Editing a minibinder against a class I methyltransferase

The target is a class I SAM-dependent methyltransferase from Arcobacteraceae. Its binding site for this design spans strands carrying Leu62 and Phe89, a neighbouring helix, and an acidic loop carrying Asp96, Glu97 and Glu100.

Target sequence: MNKFDERAKDWDKKRTTLDRTEACIENIKKNIDLNKIRNILEYGCGTGLLSFSLKNDSNEVLGLDSSIGMVEEFNNKVKEQNLTNIKAFKHDIQNDELSENCFDLIIISMSLHHIEDLDIFFKKAYKALKEGGILCINDLEKEDGSFHKKYNNEGVFHFGFSQEELENISLKFGLKEFKYERVFVFKRDYGDFPLFNFYAVKV

The binder has 76 residues and three helices, the second of which makes most of the contacts.

Starting binder: MGVLNFPTAEGIEKSLDNWEKVYKEQPHSDFFINALKNIFDKNVKKVPKKDAKKLRKRFKKLDKKMKKGYREYLAQ

Structure prediction before any mutation:
Amino acid sequence: MNKFDERAKDWDKKRTTLDRTEACIENIKKNIDLNKIRNILEYGCGTGLLSFSLKNDSNEVLGLDSSIGMVEEFNNKVKEQNLTNIKAFKHDIQNDELSENCFDLIIISMSLHHIEDLDIFFKKAYKALKEGGILCINDLEKEDGSFHKKYNNEGVFHFGFSQEELENISLKFGLKEFKYERVFVFKRDYGDFPLFNFYAVKV
Amino acid sequence: MGVLNFPTAEGIEKSLDNWEKVYKEQPHSDFFINALKNIFDKNVKKVPKKDAKKLRKRFKKLDKKMKKGYREYLAQ
């Protein structure tokens, strides 16, 4: 494998990540008037691609992630851009409590399949939402376990999700008014892997 | 199923270290101050009383600093 081939692979990887993040954001903007959303949590924020795309002049974005390395990179970008309305902190959903009645929007993107106990996440997310607040899940549709096979499925507790599964657990914790839309498709040599945005409301 | 997971005094100390580090780089708005306080208050209820008392004293000082820092930022 020559140097040129390696550069091409890196560029394709970056473009796919940017494209799926853009698709996720465009769907959010279609379904939610972000000008009316003040307090946003991104759970599992990573280095902040989605969080930085969500911020505007009138909102505030809190990122939470269990990886201190991700949080540090996120906040390095914040410092470099001299921003005050977006920040990240380390948080482990299994070990840490979450704020209550704080957020108008909670988004979790490509991270829910890494959370073993979905009941813990949904319970804490429901409590963390303000009345009328929205939970948005961006993740893989149910798949056969081949999507993360390259990494031996390390840290993967769920091979995607079905709409029915998400609606059932949402109802269990009091979320209602569901919407489910496919927003992107990973095209790989071994198959296609659709991504969705799923919305549920605390009413 | 599995292991019961709770906040620990050491874990809360590490969180406070991180929150203070980020605060020193840029002030926290009321949104961040309130969100962090809410997390702290709930976590600290789950550690032994002796540790909780020490942690609450530390957080009270940090909360004061954060609120003062934000007011100073707004006055610029």

All structures and binding outcomes here are computed, not measured. Each round edits the template, meaning the best binder so far.

Round 1 changes Asn5 to Gly and His28 to Leu, and predicted affinity increases. Both sit in loops. Gly5 only grazes the target's Gln94, where Asn5 rested. Leu28 keeps histidine's contact with the target's Lys87 and Phe89, though its hydrogen bond and several nearby disappear. A nonpolar side chain may suit that ring and lysine stem, but either edit could be responsible. Both enter the template.

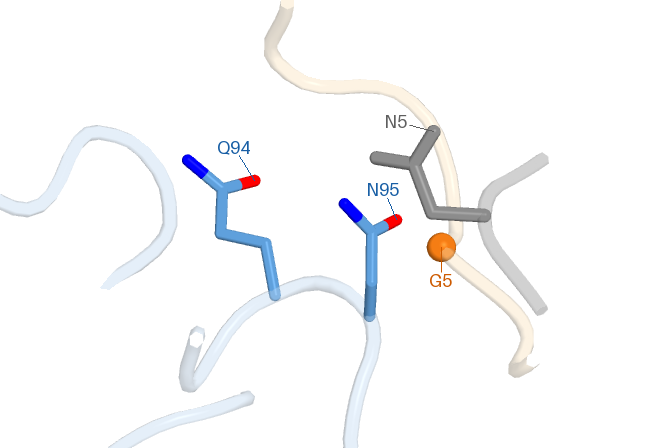
Asn5 to Gly, with the old side chain gray, the new residue orange, and the target's Gln94 and Asn95 blue. These views use one predicted model apiece and draw its polar contacts as dashes; the text goes by what most predictions agree on, which may be fewer bonds.

Round 2 changes Met1 to Tyr and Phe31 to Val, and the modelled interaction gets far weaker. Met1 has no lasting contact, whereas Phe31, on the second helix, lies against the target's Asn39, Glu60, Leu62 and Phe103. Valine may be too short to fill that space, but the variant cannot be placed reliably.

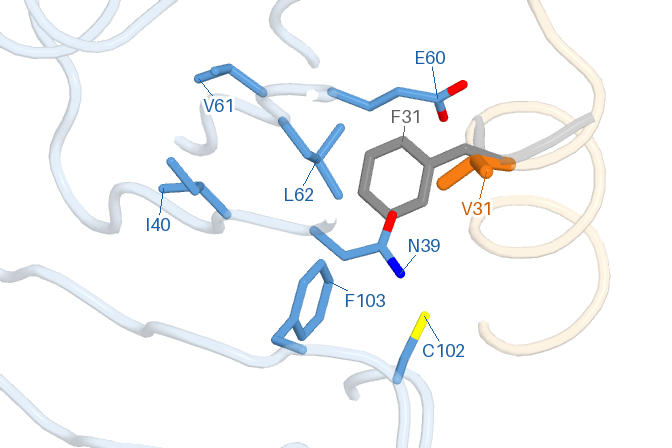
Phe31 to Val, with the target's Asn39, Glu60, Leu62 and Phe103.

In round 3, Phe31 to Leu and Ala35 to Leu sharply decrease predicted affinity. Leu31 loses the target's Leu62, while Leu35, one helical turn along, reaches it and the target's Leu98. The binder shifts, suggesting that the redistributed bulk fits the original position poorly.

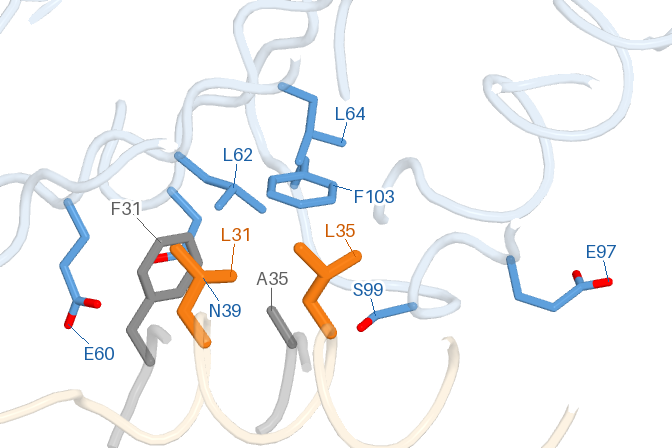
Phe31 to Leu and Ala35 to Leu, with the target's Leu62, Ser99 and Phe103.

Round 4, Ser15 to Phe with Asn18 to Trp, is predicted to bind far more weakly. Asn18, on the first helix, hydrogen bonds to the backbone of the target's Lys90. Trp18 instead leans on the target's Phe89, Phe15 finds no steady partner, and the binder moves, perhaps to accommodate the rings.

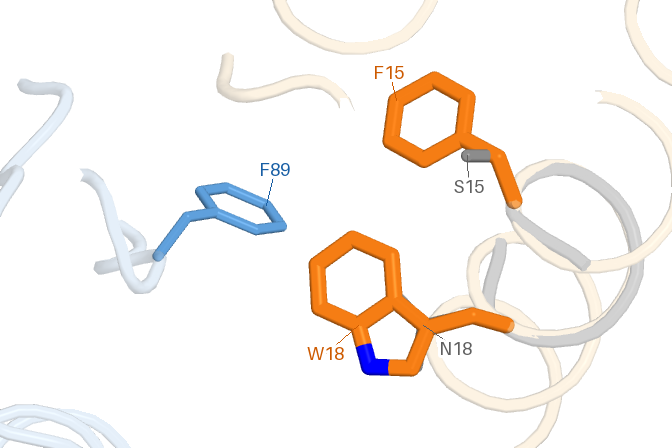
Ser15 to Phe and Asn18 to Trp, with the target's Phe89 and the old binder overlaid on the new pose.

Round 5 tries Pro7 to Thr and Ile39 to Tyr, and predicted affinity falls steeply. Loop residue 7 loosens its contact with the target's Asn95. On the second helix, Tyr39 gains a hydrogen bond to the target's Asp96 but leaves its Leu98 and Ser99, and the binder's Asn43 loses its hydrogen bonds. Tyrosine may be too bulky here.

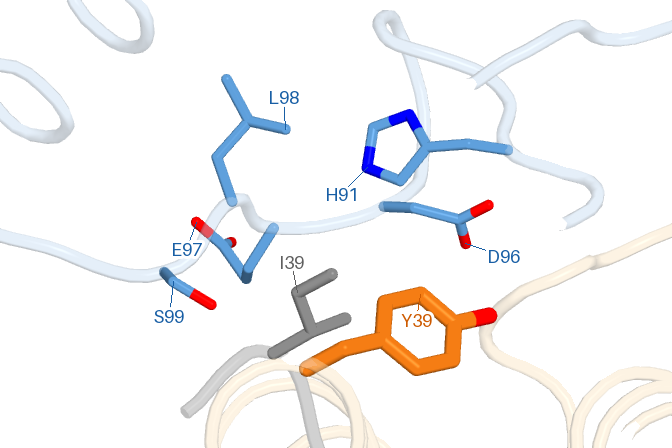
Ile39 to Tyr, with the target's Asp96, Leu98 and Ser99.

With Lys21 to Ala and Asn43 to Asp in round 6, the modelled interaction gets much weaker. Ala21 removes the first helix's salt bridge to the target's Glu72. Asp43 replaces a hydrogen bond to the target's Asp96 with a close approach of negative charges. Both edits plausibly hurt.

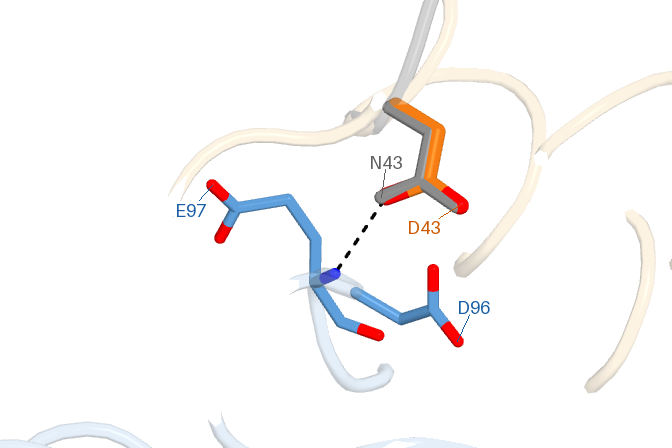
Asn43 to Asp, with the target's Asp96 and Glu97.

Round 7 pairs Phe31 to Leu with Lys42 to Leu, and predicted affinity decreases greatly. Leu31 reaches neither Leu62 nor Phe103 on the target. Further along the helix, Leu42 stays against the target's Glu97 and Glu100 but cannot form lysine's salt bridge to Glu100. This round cannot separate the losses.

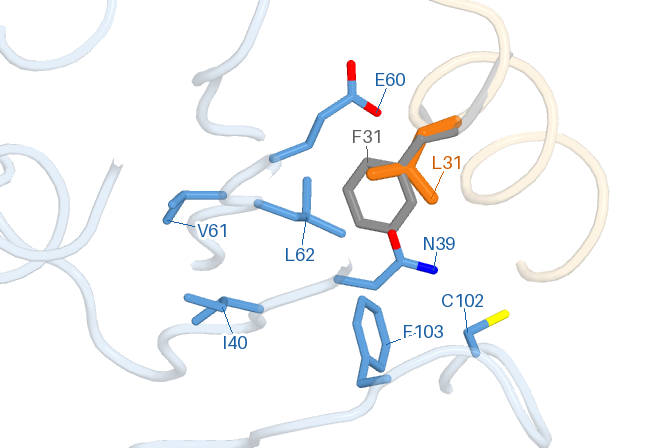
Phe31 to Leu, with the target's Leu62 and Phe103.

Round 8, Ser29 to Asn with Phe31 to Leu, is also predicted to bind far more weakly. Loop residue Asn29 keeps a hydrogen bond to the target's Glu60 and adds one to its Thr84 backbone. That apparently cannot offset lost packing: Leu31 again misses the target's Leu62 and Phe103, and the binder's Ile39 loses contacts too.

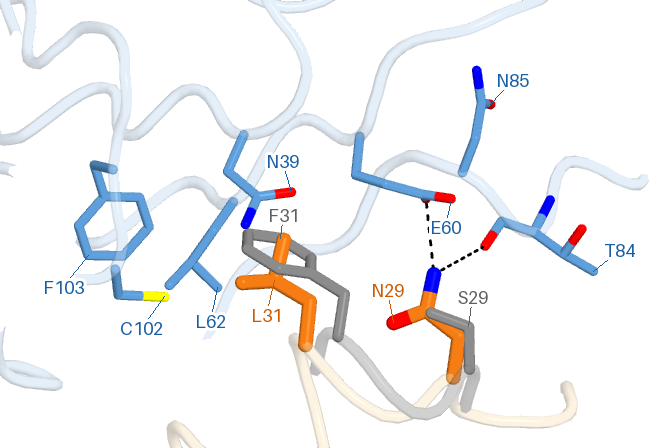
Ser29 to Asn and Phe31 to Leu, with the target's Glu60, Leu62, Thr84 and Phe103.

Round 9 changes Lys42 to Tyr and Lys46 to Gln, and the modelled interaction weakens. Their salt bridges to the target's Glu100 and Glu97, respectively, become neutral hydrogen bonds. Removing both charges probably lessens the second helix's attraction to the acidic loop.

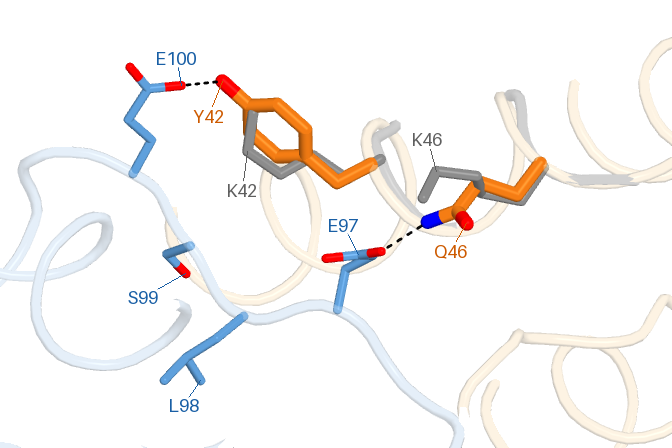
Lys42 to Tyr and Lys46 to Gln, with the target's Glu97 and Glu100.

In round 10, Gly5 to Met and Asn38 to Gln leave predicted affinity about the same. Met5 only brushes the target. Gln38, on the second helix, still meets the target's Ser99 and adds a hydrogen bond to its Glu100 backbone, without evident benefit. The round 1 template stays.

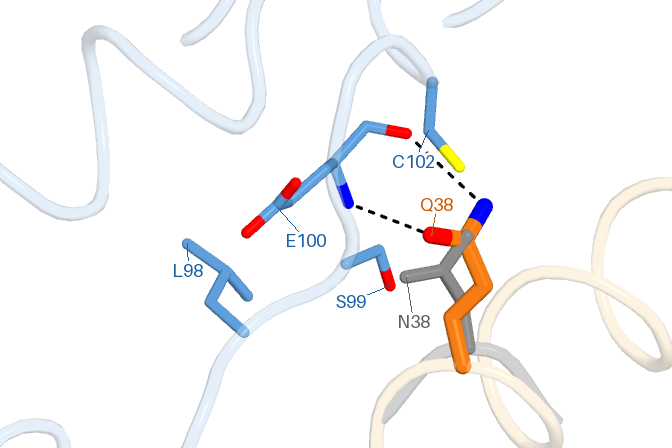
Asn38 to Gln, with the target's Ser99 and Glu100.

Round 11, Lys14 to Glu with Lys42 to Leu, is predicted to bind more tightly. Position 14, on the first helix, has no steady contact before or after. Leu42 again keeps its packing without the salt bridge, and the binder's Gln26 regains a hydrogen bond to the target's Asn82. These contacts do not clearly explain the gain, but it points to Leu31 as the likelier problem in round 7. Both edits join the template.

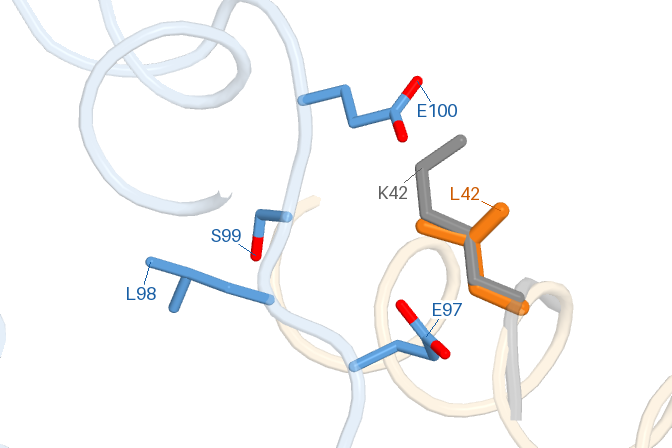
Lys42 to Leu, with the target's Glu97 and Glu100.

Round 12 combines Phe31 to Leu with Lys46 to Arg, and predicted affinity drops sharply. Arg46 preserves the salt bridge to the target's Glu97, while Leu31 loses the target's Leu62 and Phe103. The missing aromatic ring is the likelier cause.

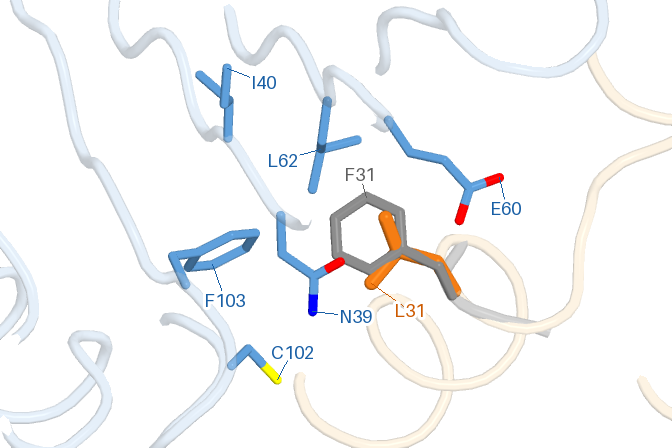
Phe31 to Leu, with the target's Asn39, Leu62 and Phe103.

Round 13 brings Leu4 to Tyr and Ile39 to Val, and the modelled interaction gets weaker. Tyr4, in the opening loop, skims the target's Gln94 and Asn95. Val39 still touches the target's Leu98 and Ser99. It may fill the space less well, though the contacts show no clear loss.

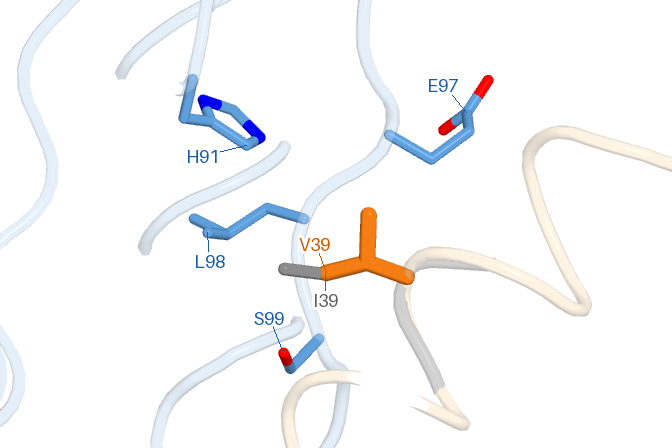
Ile39 to Val, with the target's Leu98 and Ser99.

With Phe6 to Lys and Asn38 to Gln in round 14, predicted affinity is essentially unchanged. Position 6 remains at the fringe, and both amides at 38 touch the target's Ser99 and hydrogen bond to its Glu100 backbone. Neither edit is kept.

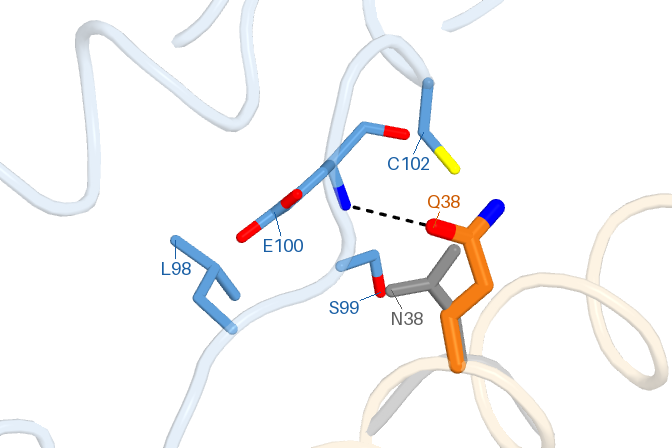
Asn38 to Gln, with the target's Ser99, Glu100 and Cys102.

Round 15, Asn38 to Tyr with Leu42 to Ile, is predicted to bind much more weakly. Both positions face the target's acidic loop in the template. A large ring or a side chain branching near the backbone might disturb that fit, but there is no trustworthy structure to show it.

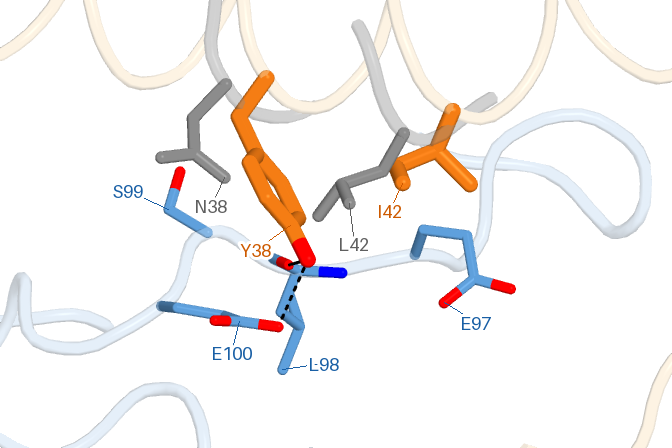
Asn38 to Tyr and Leu42 to Ile, with the target's Glu97, Ser99 and Glu100.

Round 16 tries Val3 to Ala and Phe32 to Tyr, and the modelled interaction holds roughly steady. Ala3 is peripheral. Tyr32 keeps the ring's contacts, including the target's Val61, Leu62 and Ile86, and adds hydrogen bonds to its Glu60 and nearby backbone. Those may only repay the cost of taking a hydroxyl out of water. The template is unchanged.

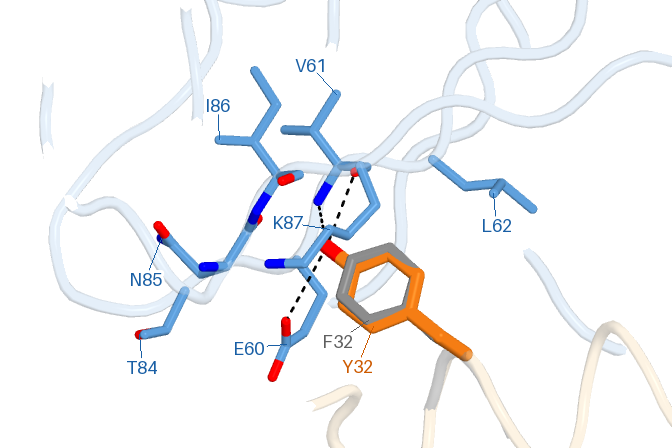
Phe32 to Tyr, with the target's Glu60, Val61, Leu62 and Ile86.

In round 17, Gln26 to Pro and Tyr70 to Trp increase predicted affinity. Pro26 trades a hydrogen bond for packing against the target's Val78, Asn82 and Leu83, and may stiffen its loop. On the third helix, Trp70 reaches the target's Thr84, where tyrosine had no lasting contact. Either gain could outweigh the polar contacts lost by the binder's Asn18 and Lys21. Both edits are carried forward.

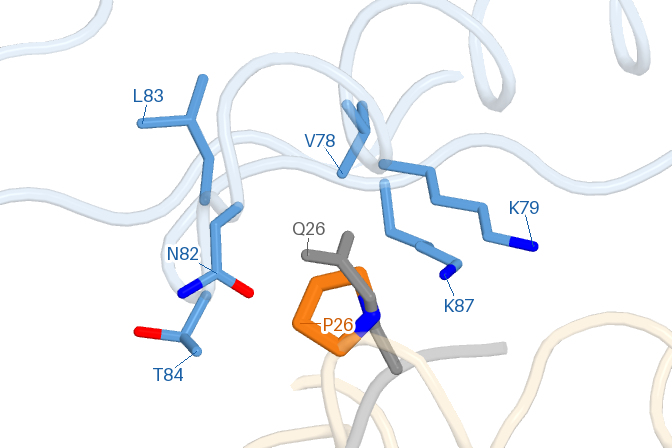
Gln26 to Pro, with the target's Val78, Asn82 and Leu83.

Round 18 changes Asn38 to Met and Tyr73 to Gly, and predicted affinity decreases. Met38 adds contact with the target's Cys102, but the binder's Ile39 loses the target's Ser99. Gly73 gives up tyrosine's packing against the target's Thr84 and may also loosen the third helix.

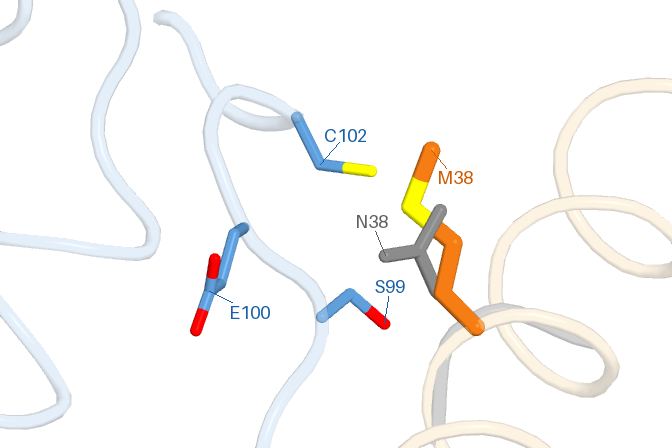
Asn38 to Met, with the target's Ser99 and Cys102.

The best design is the round 17 template, predicted to bind far more tightly than the start. It carries Asn5 to Gly, Lys14 to Glu, Gln26 to Pro, His28 to Leu, Lys42 to Leu and Tyr70 to Trp. Its confidently modelled interface also shows Glu14 forming a salt bridge with the target's Lys90, a possible clue to round 11.

Final binder: MGVLGFPTAEGIEESLDNWEKVYKEPPLSDFFINALKNIFDLNVKKVPKKDAKKLRKRFKKLDKKMKKGWREYLAQ

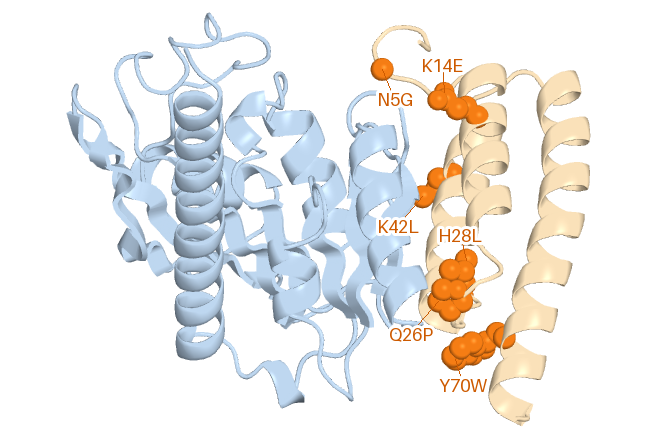
The final complex, with the target pale blue, the binder pale orange, and side chains that differ from the start as orange spheres.

The predictions favor a binder whose second helix lays aromatic rings on the target's strands: Phe31 against the target's Leu62 and Phe103, with Phe or Tyr at 32. Facing the acidic loop, they favor an amide at 38, Ile39, neutral Asn43 and probably a positive charge at 46, while leucine serves at 42. Nonpolar packing from the binder's Pro26, Leu28, Trp70 and Tyr73 accompanies the best result, although paired edits leave individual credit uncertain.

They disfavor smaller side chains at 31 most consistently. Also worth avoiding, on the evidence of paired edits, are large rings at 15, 18, 38 or 39, valine at 39, glycine at 73, and a negative charge beside the target's Asp96.